# An antibody Fv against a Digenea globin

The target is a globin domain-containing protein from Digenea, possibly one domain of a longer chain: MRMEQRKHSSLLSELENILSTNDKKIRVGKEIFRQLLIKNPHYMKMYKPLQSVTLPQALNLDYLTKMAICYVDNIMKIVRNFNEEEKLQETVKYLAAIHTNRGLTVAHFVSILPIFTDTIVSYMEIDDNKESMQFILSTVFPMIGKRL

The starting binder is an antibody Fv: VH: QVQLVESGGGVVRPGRSLRLSCAASGFTFSDYQMNWVRQAPGKGLEWVAYIMNKYGDTYYRDSVKGRFTISRDDSKNTLYLQMNSLRTEDTAVYYCARQVSGEDSSGDYQYYIDVWGLGTTVTVSS VL: DIVMTQSPLSLSVTPGEPASISCRSSQSYIDLYGFNLLDWYLQKPGHSPQLLIYLVSNRYSGVPDRFSGSGSGTEYTLKISRVEAEDVGVYYCMQEKRFKFTFGQGTKLEIK

A model of the two together, with the target as the first chain:
Amino acid sequence: MRMEQRKHSSLLSELENILSTNDKKIRVGKEIFRQLLIKNPHYMKMYKPLQSVTLPQALNLDYLTKMAICYVDNIMKIVRNFNEEEKLQETVKYLAAIHTNRGLTVAHFVSILPIFTDTIVSYMEIDDNKESMQFILSTVFPMIGKRL
Amino acid sequence: QVQLVESGGGVVRPGRSLRLSCAASGFTFSDYQMNWVRQAPGKGLEWVAYIMNKYGDTYYRDSVKGRFTISRDDSKNTLYLQMNSLRTEDTAVYYCARQVSGEDSSGDYQYYIDVWGLGTTVTVSS
Amino acid sequence: DIVMTQSPLSLSVTPGEPASISCRSSQSYIDLYGFNLLDWYLQKPGHSPQLLIYLVSNRYSGVPDRFSGSGSGTEYTLKISRVEAEDVGVYYCMQEKRFKFTFGQGTKLEIK
Repeated sequence: MRMEQRKHSSLLSELENILSTNDKKIRVGKEIFRQLLIKNPHYMKMYKPLQSVTLPQALNLDYLTKMAICYVDNIMKIVRNFNEEEKLQETVKYLAAIHTNRGLTVAHFVSILPIFTDTIVSYMEIDDNKESMQFILSTVFPMIGKRL
Repeated sequence: QVQLVESGGGVVRPGRSLRLSCAASGFTFSDYQMNWVRQAPGKGLEWVAYIMNKYGDTYYRDSVKGRFTISRDDSKNTLYLQMNSLRTEDTAVYYCARQVSGEDSSGDYQYYIDVWGLGTTVTVSS
Repeated sequence: DIVMTQSPLSLSVTPGEPASISCRSSQSYIDLYGFNLLDWYLQKPGHSPQLLIYLVSNRYSGVPDRFSGSGSGTEYTLKISRVEAEDVGVYYCMQEKRFKFTFGQGTKLEIK
């Protein structure tokens, strides 16, 4: 068990409230995308609908709405499965496999870790859950990177 | 010149095992992900298994998971499918198929199955 | 998992006339990078499958320009602007989701 069950249940409860509707998922996911692309503008080439638009234009696309939901749903999957080793490894394997063909490295995953962490915890209220979220992402992102 | 040649098919009784091989030539095998796809007599195509060219990651259709194992030996340019606990519904022609994944010279993303073998026939009957 | 449903399942076409084949997915899917991994394959009688169209609308190298693909969401179409005798065979759509691949049941194209 990677995390004490009381801490895990507390984090999951707060995160499920923060992401309880599609509108909330879109808000959080779009902010993750915005911060990711501001810091890494060359990543826009990796997303086919974004290859011919500016970042401000991208933030208004229906495509980005769908991706925002997709990103937070994958973060939720990581958190839900964190104590379920087989399911966690399957999630890590998938995320690593889809990123392998884009030339991403462990260094890239380490560099985006604070973007994901800082953005998500900015919507949280409970300090112990912020620490738990940081612990989960700082554990899992290197696991993905090592499979790149 | 790019070629995939399957072998190892045959007639077996239910519950038995077979090992299929696919010999690759004319390209750098270790750069490609690979698929097995099957086709039962008179039926359509059905994907079976997929293997990454890195770290040996594998994916299976649900009906074969736990019974079939896809593997590769890059030093021999060979893809394998180990089929255990065979059932009559596994009867099919089995195709080896090359997966392209990555950017072309213009930076455009490519993801598709481009090269198929001729297939090898597996018949599972009592 | 995605279910792919093709229509029609059989199509008889006079040479020189157009043909259209539809493929419907049970759910809309794009990958983490915004790609829709929807392909079309042709299996000619007695042959292995061959790639025609990838990523919904891109023709594979060597595929004649009379073949075109289109669609989005859950609805996809393969069009042949002028059917030729060599186009006879079974057409399959295929979509990949999370490294699992699903073929449609196939559409047999015959010449009248």

The site is largely helical and includes a loop carrying target Asn101 and Arg102. The binder's CDR-L1 lies among target Met46, Tyr63, Tyr71 and His99, and CDR-L3 meets Tyr94, Ala97 and Ile98. CDR-H1 and CDR-H3 face the loop, while CDR-H2 reaches the target's C-terminal end.

All structures and binding outcomes here are computer predictions, not measurements. Binder residues are marked VH or VL, and unmarked residues belong to the target. Numbering runs sequentially along each chain. Each step mutates the baseline, the best design up to that point.

## The CDR-H2 and CDR-L1 patches

What happens with VH Asp57→Asn and VH Tyr59→Gly, both in CDR-H2?

The variant ranks lower, so the starting design remains the baseline. VH Asp57 forms a salt bridge with Arg147 and rests against Lys93, while VH Tyr59 grazes Lys93, Tyr94 and Ala97. The mutant cannot be placed reliably. Losing the negative charge may matter, but so may losing the ring.

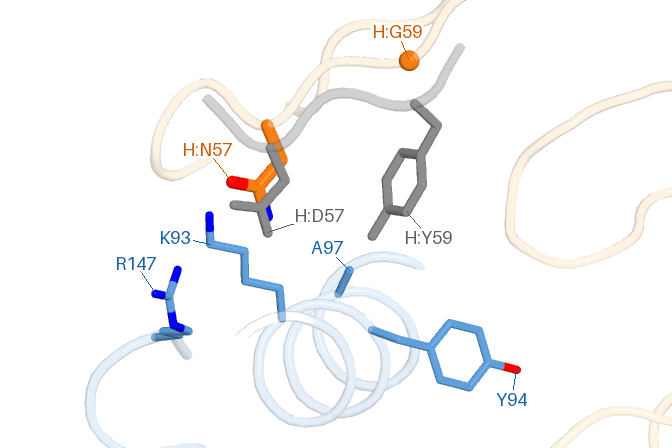
VH Asp57→Asn and VH Tyr59→Gly, with old side chains gray, new ones orange, and target Lys93, Tyr94, Ala97 and Arg147 blue. The close-ups each come from a single predicted structure, whose polar contacts are dashed; some don't hold up in repeat predictions, and the text doesn't count them.

How does VL Gly34→Leu, in CDR-L1, fare?

The modelled interaction gets weaker, and the mutation is dropped. The glycine's backbone hydrogen-bonds to Tyr63, whereas the leucine's position is uncertain. Glycine is small and allows unusual backbone angles, and this loop may need either property.

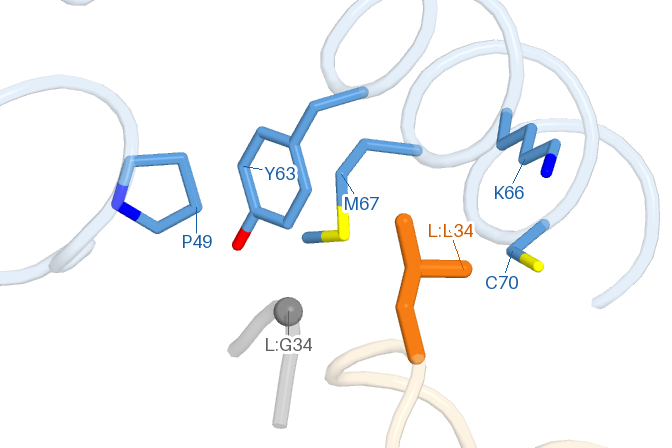
VL Gly34→Leu near target Pro49, Tyr63 and Met67.

What about VL Leu32→Met with VL Phe35→Tyr, in the same loop?

This step brings a large predicted gain and becomes the baseline. VL Leu32 lies against Met67, Cys70, Tyr71 and Ile98. The more flexible methionine keeps all but Met67 and adds a backbone hydrogen bond to Tyr63. VL Phe35 touches Lys48 and Arg102, while tyrosine stays against Lys48 and hydrogen-bonds to Gln51. Its hydroxyl plausibly suits that polar neighbour, though neither mutation is tested alone.

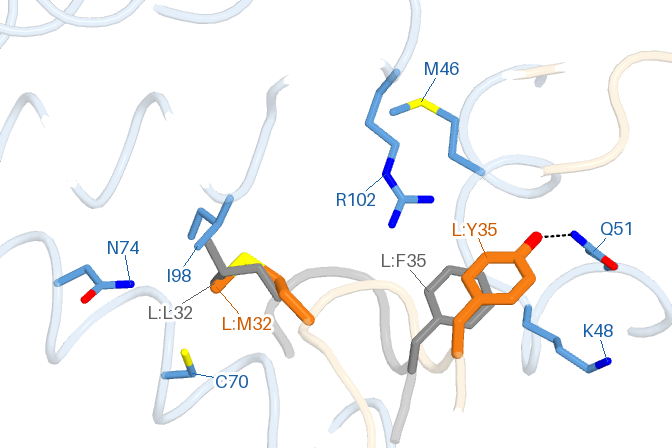
VL Leu32→Met and VL Phe35→Tyr with target Lys48, Gln51, Cys70 and Ile98.

Where does the design rank with VH Gly102→Leu in CDR-H3 and VL Gly34→Arg?

It ranks far lower, and the baseline stands. VH Gly102 only brushes Asn101, and VL Gly34 now lightly touches Lys48, Pro49 and Tyr63. No dependable structure emerges for the mutant. A long, positive side chain near Lys48 could cause crowding or repulsion, but the leucine may contribute too.

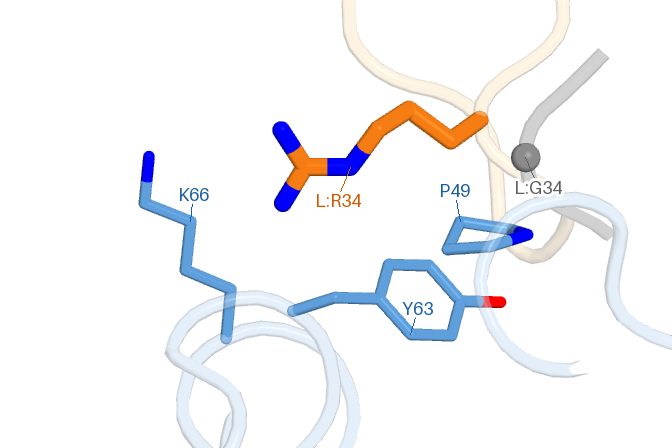
VL Gly34→Arg beside target Pro49, Tyr63 and Lys66.

What follows from VH Tyr55→Arg in CDR-H2, together with VL Tyr35→Asp?

The pair is predicted to destabilize the complex and is not kept. VH Tyr55 hydrogen-bonds to the Lys146 backbone and leans on Lys146 and Arg147. Arginine bonds to the Arg147 backbone and reaches Leu148, but brings its positive charge close to that of Arg147. VL Asp35 trades the tyrosine's Lys48 and Gln51 contacts for a salt bridge with Arg102. Either the repulsion or that trade could be responsible.

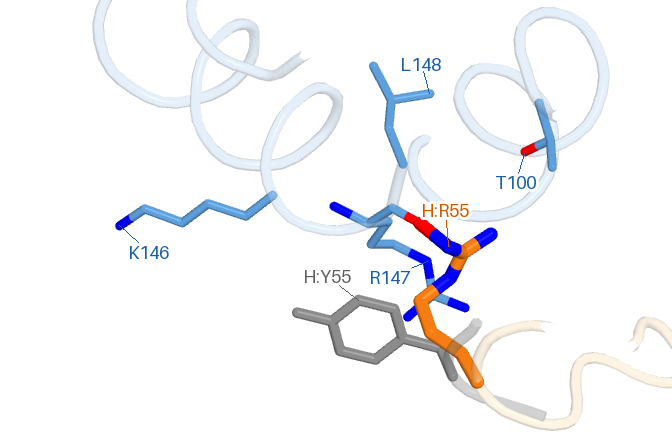
VH Tyr55→Arg with target Lys146, Arg147 and Leu148.

## Around target Asn101 and Arg102

What does VH Ser101→Leu do in CDR-H3?

It causes a large predicted loss and is discarded. Serine makes only faint contact with Asn101 in this baseline. Leucine presses against that residue, as VL Phe99 now does, and VH Tyr55 loses its bond to the Lys146 backbone. A bulky hydrocarbon may fit poorly against the polar amide and shift neighbouring loops.

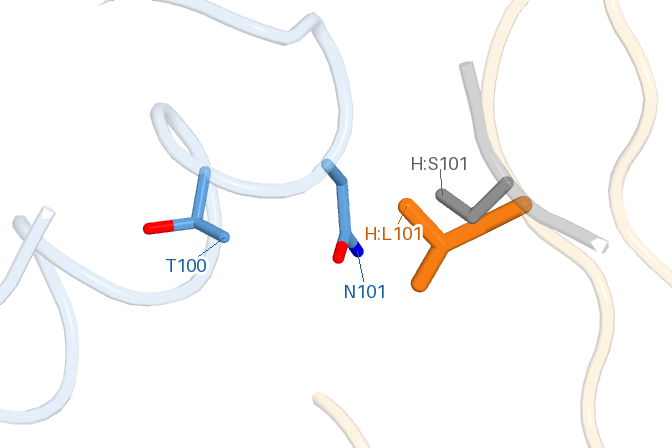
VH Ser101→Leu next to target Thr100 and Asn101.

And VH Ser101→Asp, combined with VL Asp31→Glu in CDR-L1?

This variant ranks lower, leaving the baseline in place. VH Asp101 sits against Asn101 and adds backbone and side-chain hydrogen bonds to it. The longer VL Glu31 preserves the salt bridge that VL Asp31 makes with Arg102. These contacts do not explain the loss.

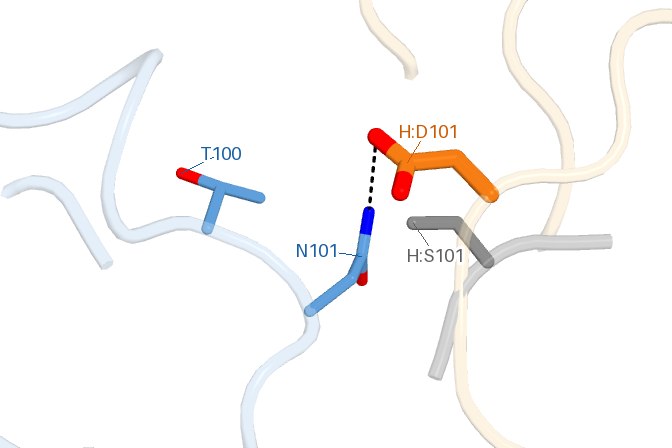
VH Ser101→Asp with target Thr100 and Asn101.

How does VH Ser101→His perform alongside VL Tyr33→Phe in CDR-L1?

The modelled interaction weakens, so neither is retained. Histidine gains a backbone hydrogen bond to Asn101. Phenylalanine keeps the tyrosine's contacts with Met46, Tyr47, His99 and Arg102 and its backbone bond with Lys48, but lacks the hydroxyl that bonds to His99. The VL Asp31 salt bridge to Arg102 also disappears. These polar losses may account for the result, as may the histidine's bulk.

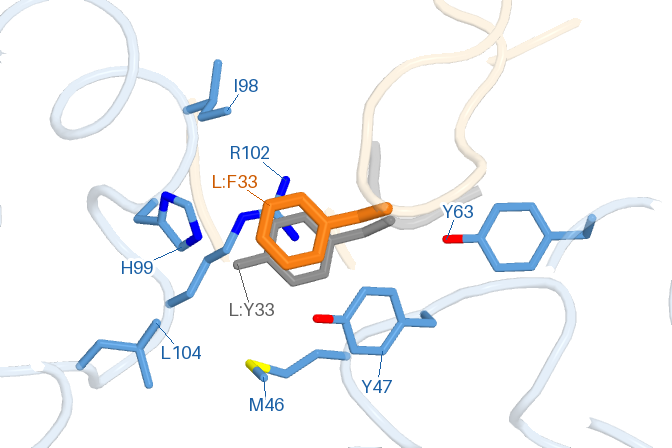
VL Tyr33→Phe among target Met46, Tyr47, His99 and Arg102.

## The target's Tyr94 helix and adjoining loop

What is the effect of VH Gln33→Asn in CDR-H1 with VL Arg98→Asp in CDR-L3?

Together they are predicted to stabilize the complex, and both join the baseline. Either VH amide just skims Asn101. VL Asp98 keeps the arginine's hydrogen bond to Tyr94 but not its close packing. In the starting design, VL Arg98 lies near the positive Lys77, so relief of repulsion is one possible reason, although the two mutations cannot be separated.

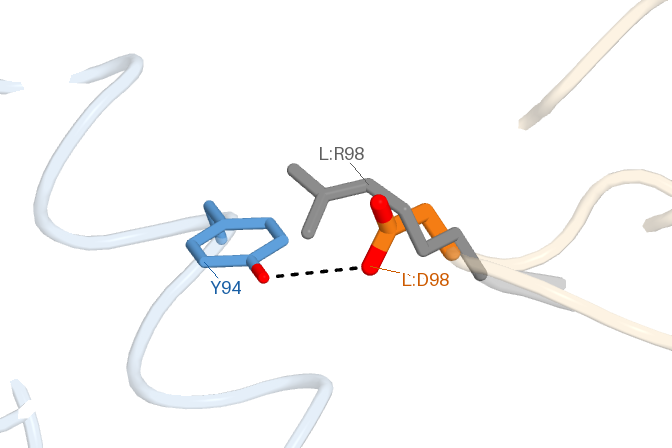
VL Arg98→Asp beside target Tyr94.

How do VL Met32→Ile and VL Tyr33→Leu compare with that baseline?

They rank far lower and are set aside. Isoleucine keeps the Tyr63 bond and the Ile98 contact but exchanges Tyr71 for His99 and Arg102. Leucine retains most of the tyrosine's neighbours, yet neither touches nor bonds to His99. New VH contacts with Asn101 and Leu148 do not compensate. Both replacements of VL Tyr33 accompany losses, suggesting that its bond to His99 matters, though each comes with another mutation.

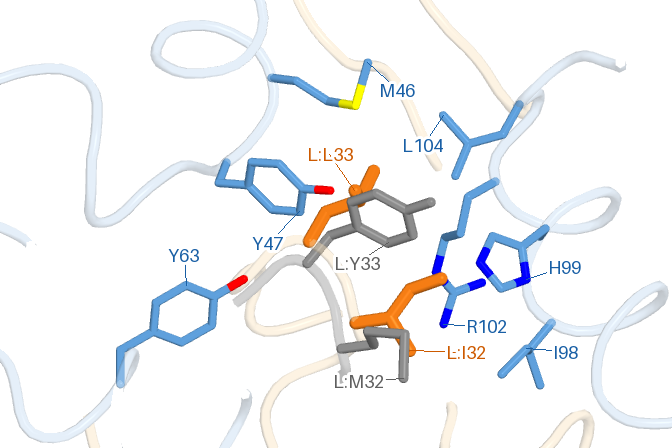
VL Met32→Ile and VL Tyr33→Leu with target Tyr63, Ile98, His99 and Arg102.

What comes of VH Glu103→Leu in CDR-H3?

The modelled interaction gets stronger, and this becomes the baseline. Glutamate hardly engages Asn101 or Arg102, forming no salt bridge despite its charge. Leucine settles against Arg102, although VH Tyr109 loses its hydrogen bond to that residue. The arginine's hydrocarbon stem probably offers leucine a suitable surface.

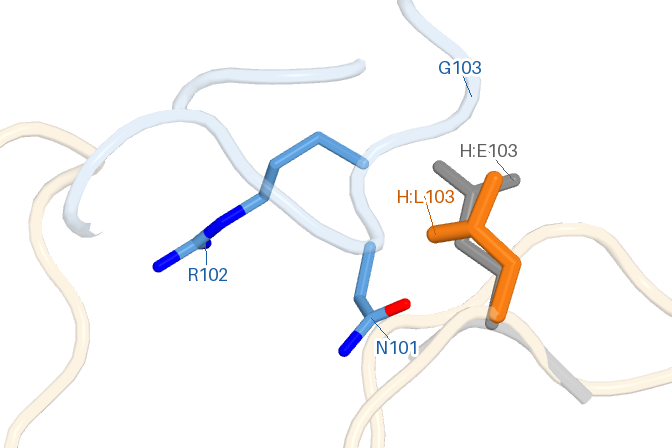
VH Glu103→Leu near target Asn101, Arg102 and Gly103.

## CDR-L1 and the VH loops

How does the complex respond to VL Gly34→Phe?

The predicted loss is large, so glycine stays. Where glycine lightly touches Lys48, Pro49 and Tyr63, the ring presses on Tyr47, Pro49, Tyr63 and Met67. However, the backbone bonds from VL Met32 to Tyr63 and VL Tyr33 to Lys48 vanish, as does the bond this baseline has between VH Ser101 and Asn101. Bulk here seems to displace the loop, which would also fit the leucine and arginine results.

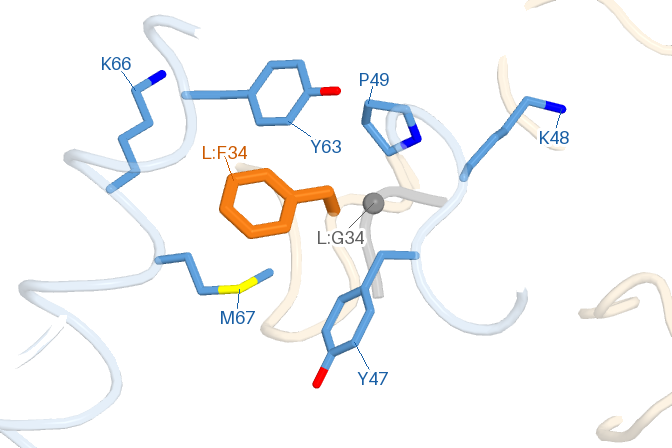
VL Gly34→Phe among target Tyr47, Pro49, Tyr63 and Met67.

Where does VH Asn33→Trp leave the design?

It ranks about the same, and asparagine is retained. In place of a glancing contact with Asn101, tryptophan lies against Thr100. VH Lys54 gains a bond to the Leu148 backbone and VL Phe99 meets Tyr94, but VL Asp98 loses its bond to Tyr94. These changes may offset one another.

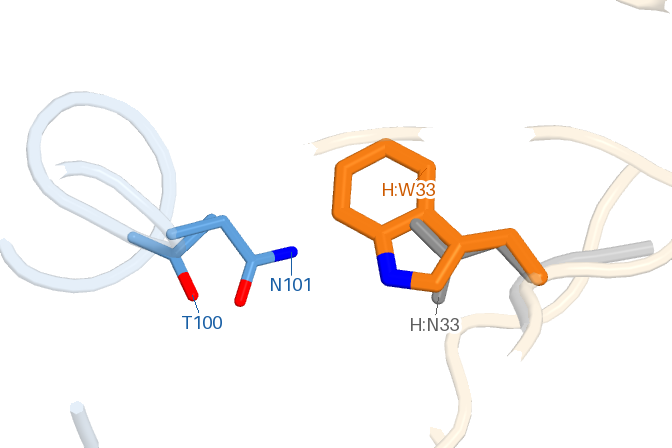
VH Asn33→Trp beside target Thr100 and Asn101.

What if VH Tyr55→Asp is paired with VH Gly102→Tyr?

Predicted binding is essentially unchanged, and the baseline holds. Aspartate gives up the Lys146 backbone bond but stays against Arg147 and forms a salt bridge with it, perhaps an even exchange. VH Tyr102, like the glycine, scarcely reaches Asn101. Meanwhile VH Tyr109 gains contact with Asn101, and VH Leu103 leaves Arg102.

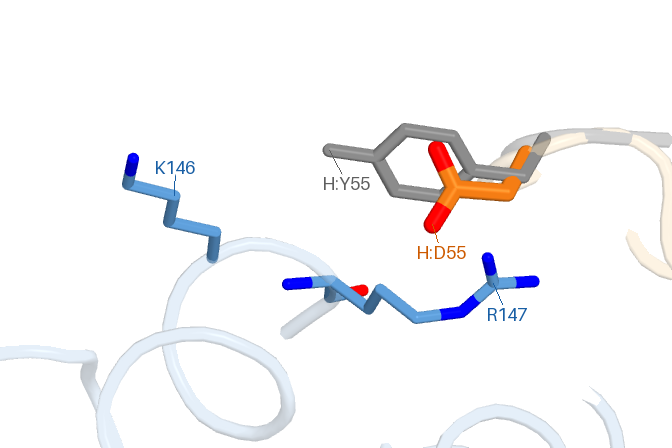
VH Tyr55→Asp with target Lys146 and Arg147.

What results from VL Met32→Leu with VL Asp98→Gly?

There is no clear predicted gain or loss, and neither is adopted. Leucine keeps the Tyr63 bond and the Met67 and Tyr71 contacts, losing Ile98. Glycine gives up the hydrogen bond to Tyr94, which VL Phe99 now touches. Unless the two effects cancel, neither the methionine nor the aspartate appears essential.

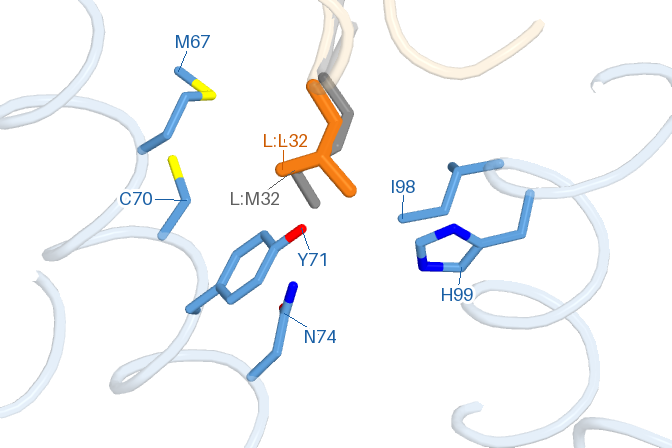
VL Met32→Leu among target Met67, Cys70, Tyr71 and Ile98.

## The whole interface

The best design ranks far above the start. It carries VH Gln33→Asn, VH Glu103→Leu, VL Leu32→Met, VL Phe35→Tyr and VL Arg98→Asp, and its interface is predicted with confidence.

Its sequence is: VH: QVQLVESGGGVVRPGRSLRLSCAASGFTFSDYNMNWVRQAPGKGLEWVAYIMNKYGDTYYRDSVKGRFTISRDDSKNTLYLQMNSLRTEDTAVYYCARQVSGLDSSGDYQYYIDVWGLGTTVTVSS VL: DIVMTQSPLSLSVTPGEPASISCRSSQSYIDMYGYNLLDWYLQKPGHSPQLLIYLVSNRYSGVPDRFSGSGSGTEYTLKISRVEAEDVGVYYCMQEKDFKFTFGQGTKLEIK

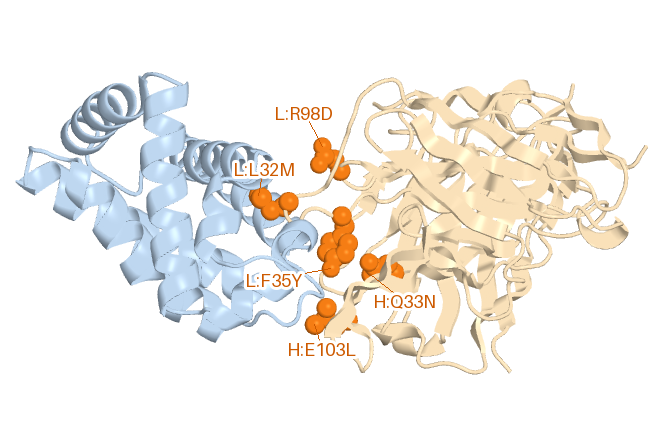
The final complex, with the target pale blue, the binder pale orange and side chains that differ from the start as orange spheres.

The predictions favor a closely fitted CDR-L1. It has an acid at VL 31 for Arg102, methionine or leucine at VL 32 for Met67 and Tyr71, glycine at VL 34, and tyrosines at VL 33 and VL 35 to bond with His99 and Gln51. In CDR-L3, VL Phe99 covers Ala97 and Ile98, and VL 98 appears not to need a positive charge.

On the VH side, they favor a small serine at VH 101 beside Asn101, leucine at VH 103 against Arg102, and probably an acid at VH 57 facing Arg147. VH 33 tolerates different sizes. The clearest things to avoid are bulk at VL 34 and leucine at VH 101. Paired mutations also caution against removing the VL Tyr33 hydroxyl or placing a positive charge beside Arg147.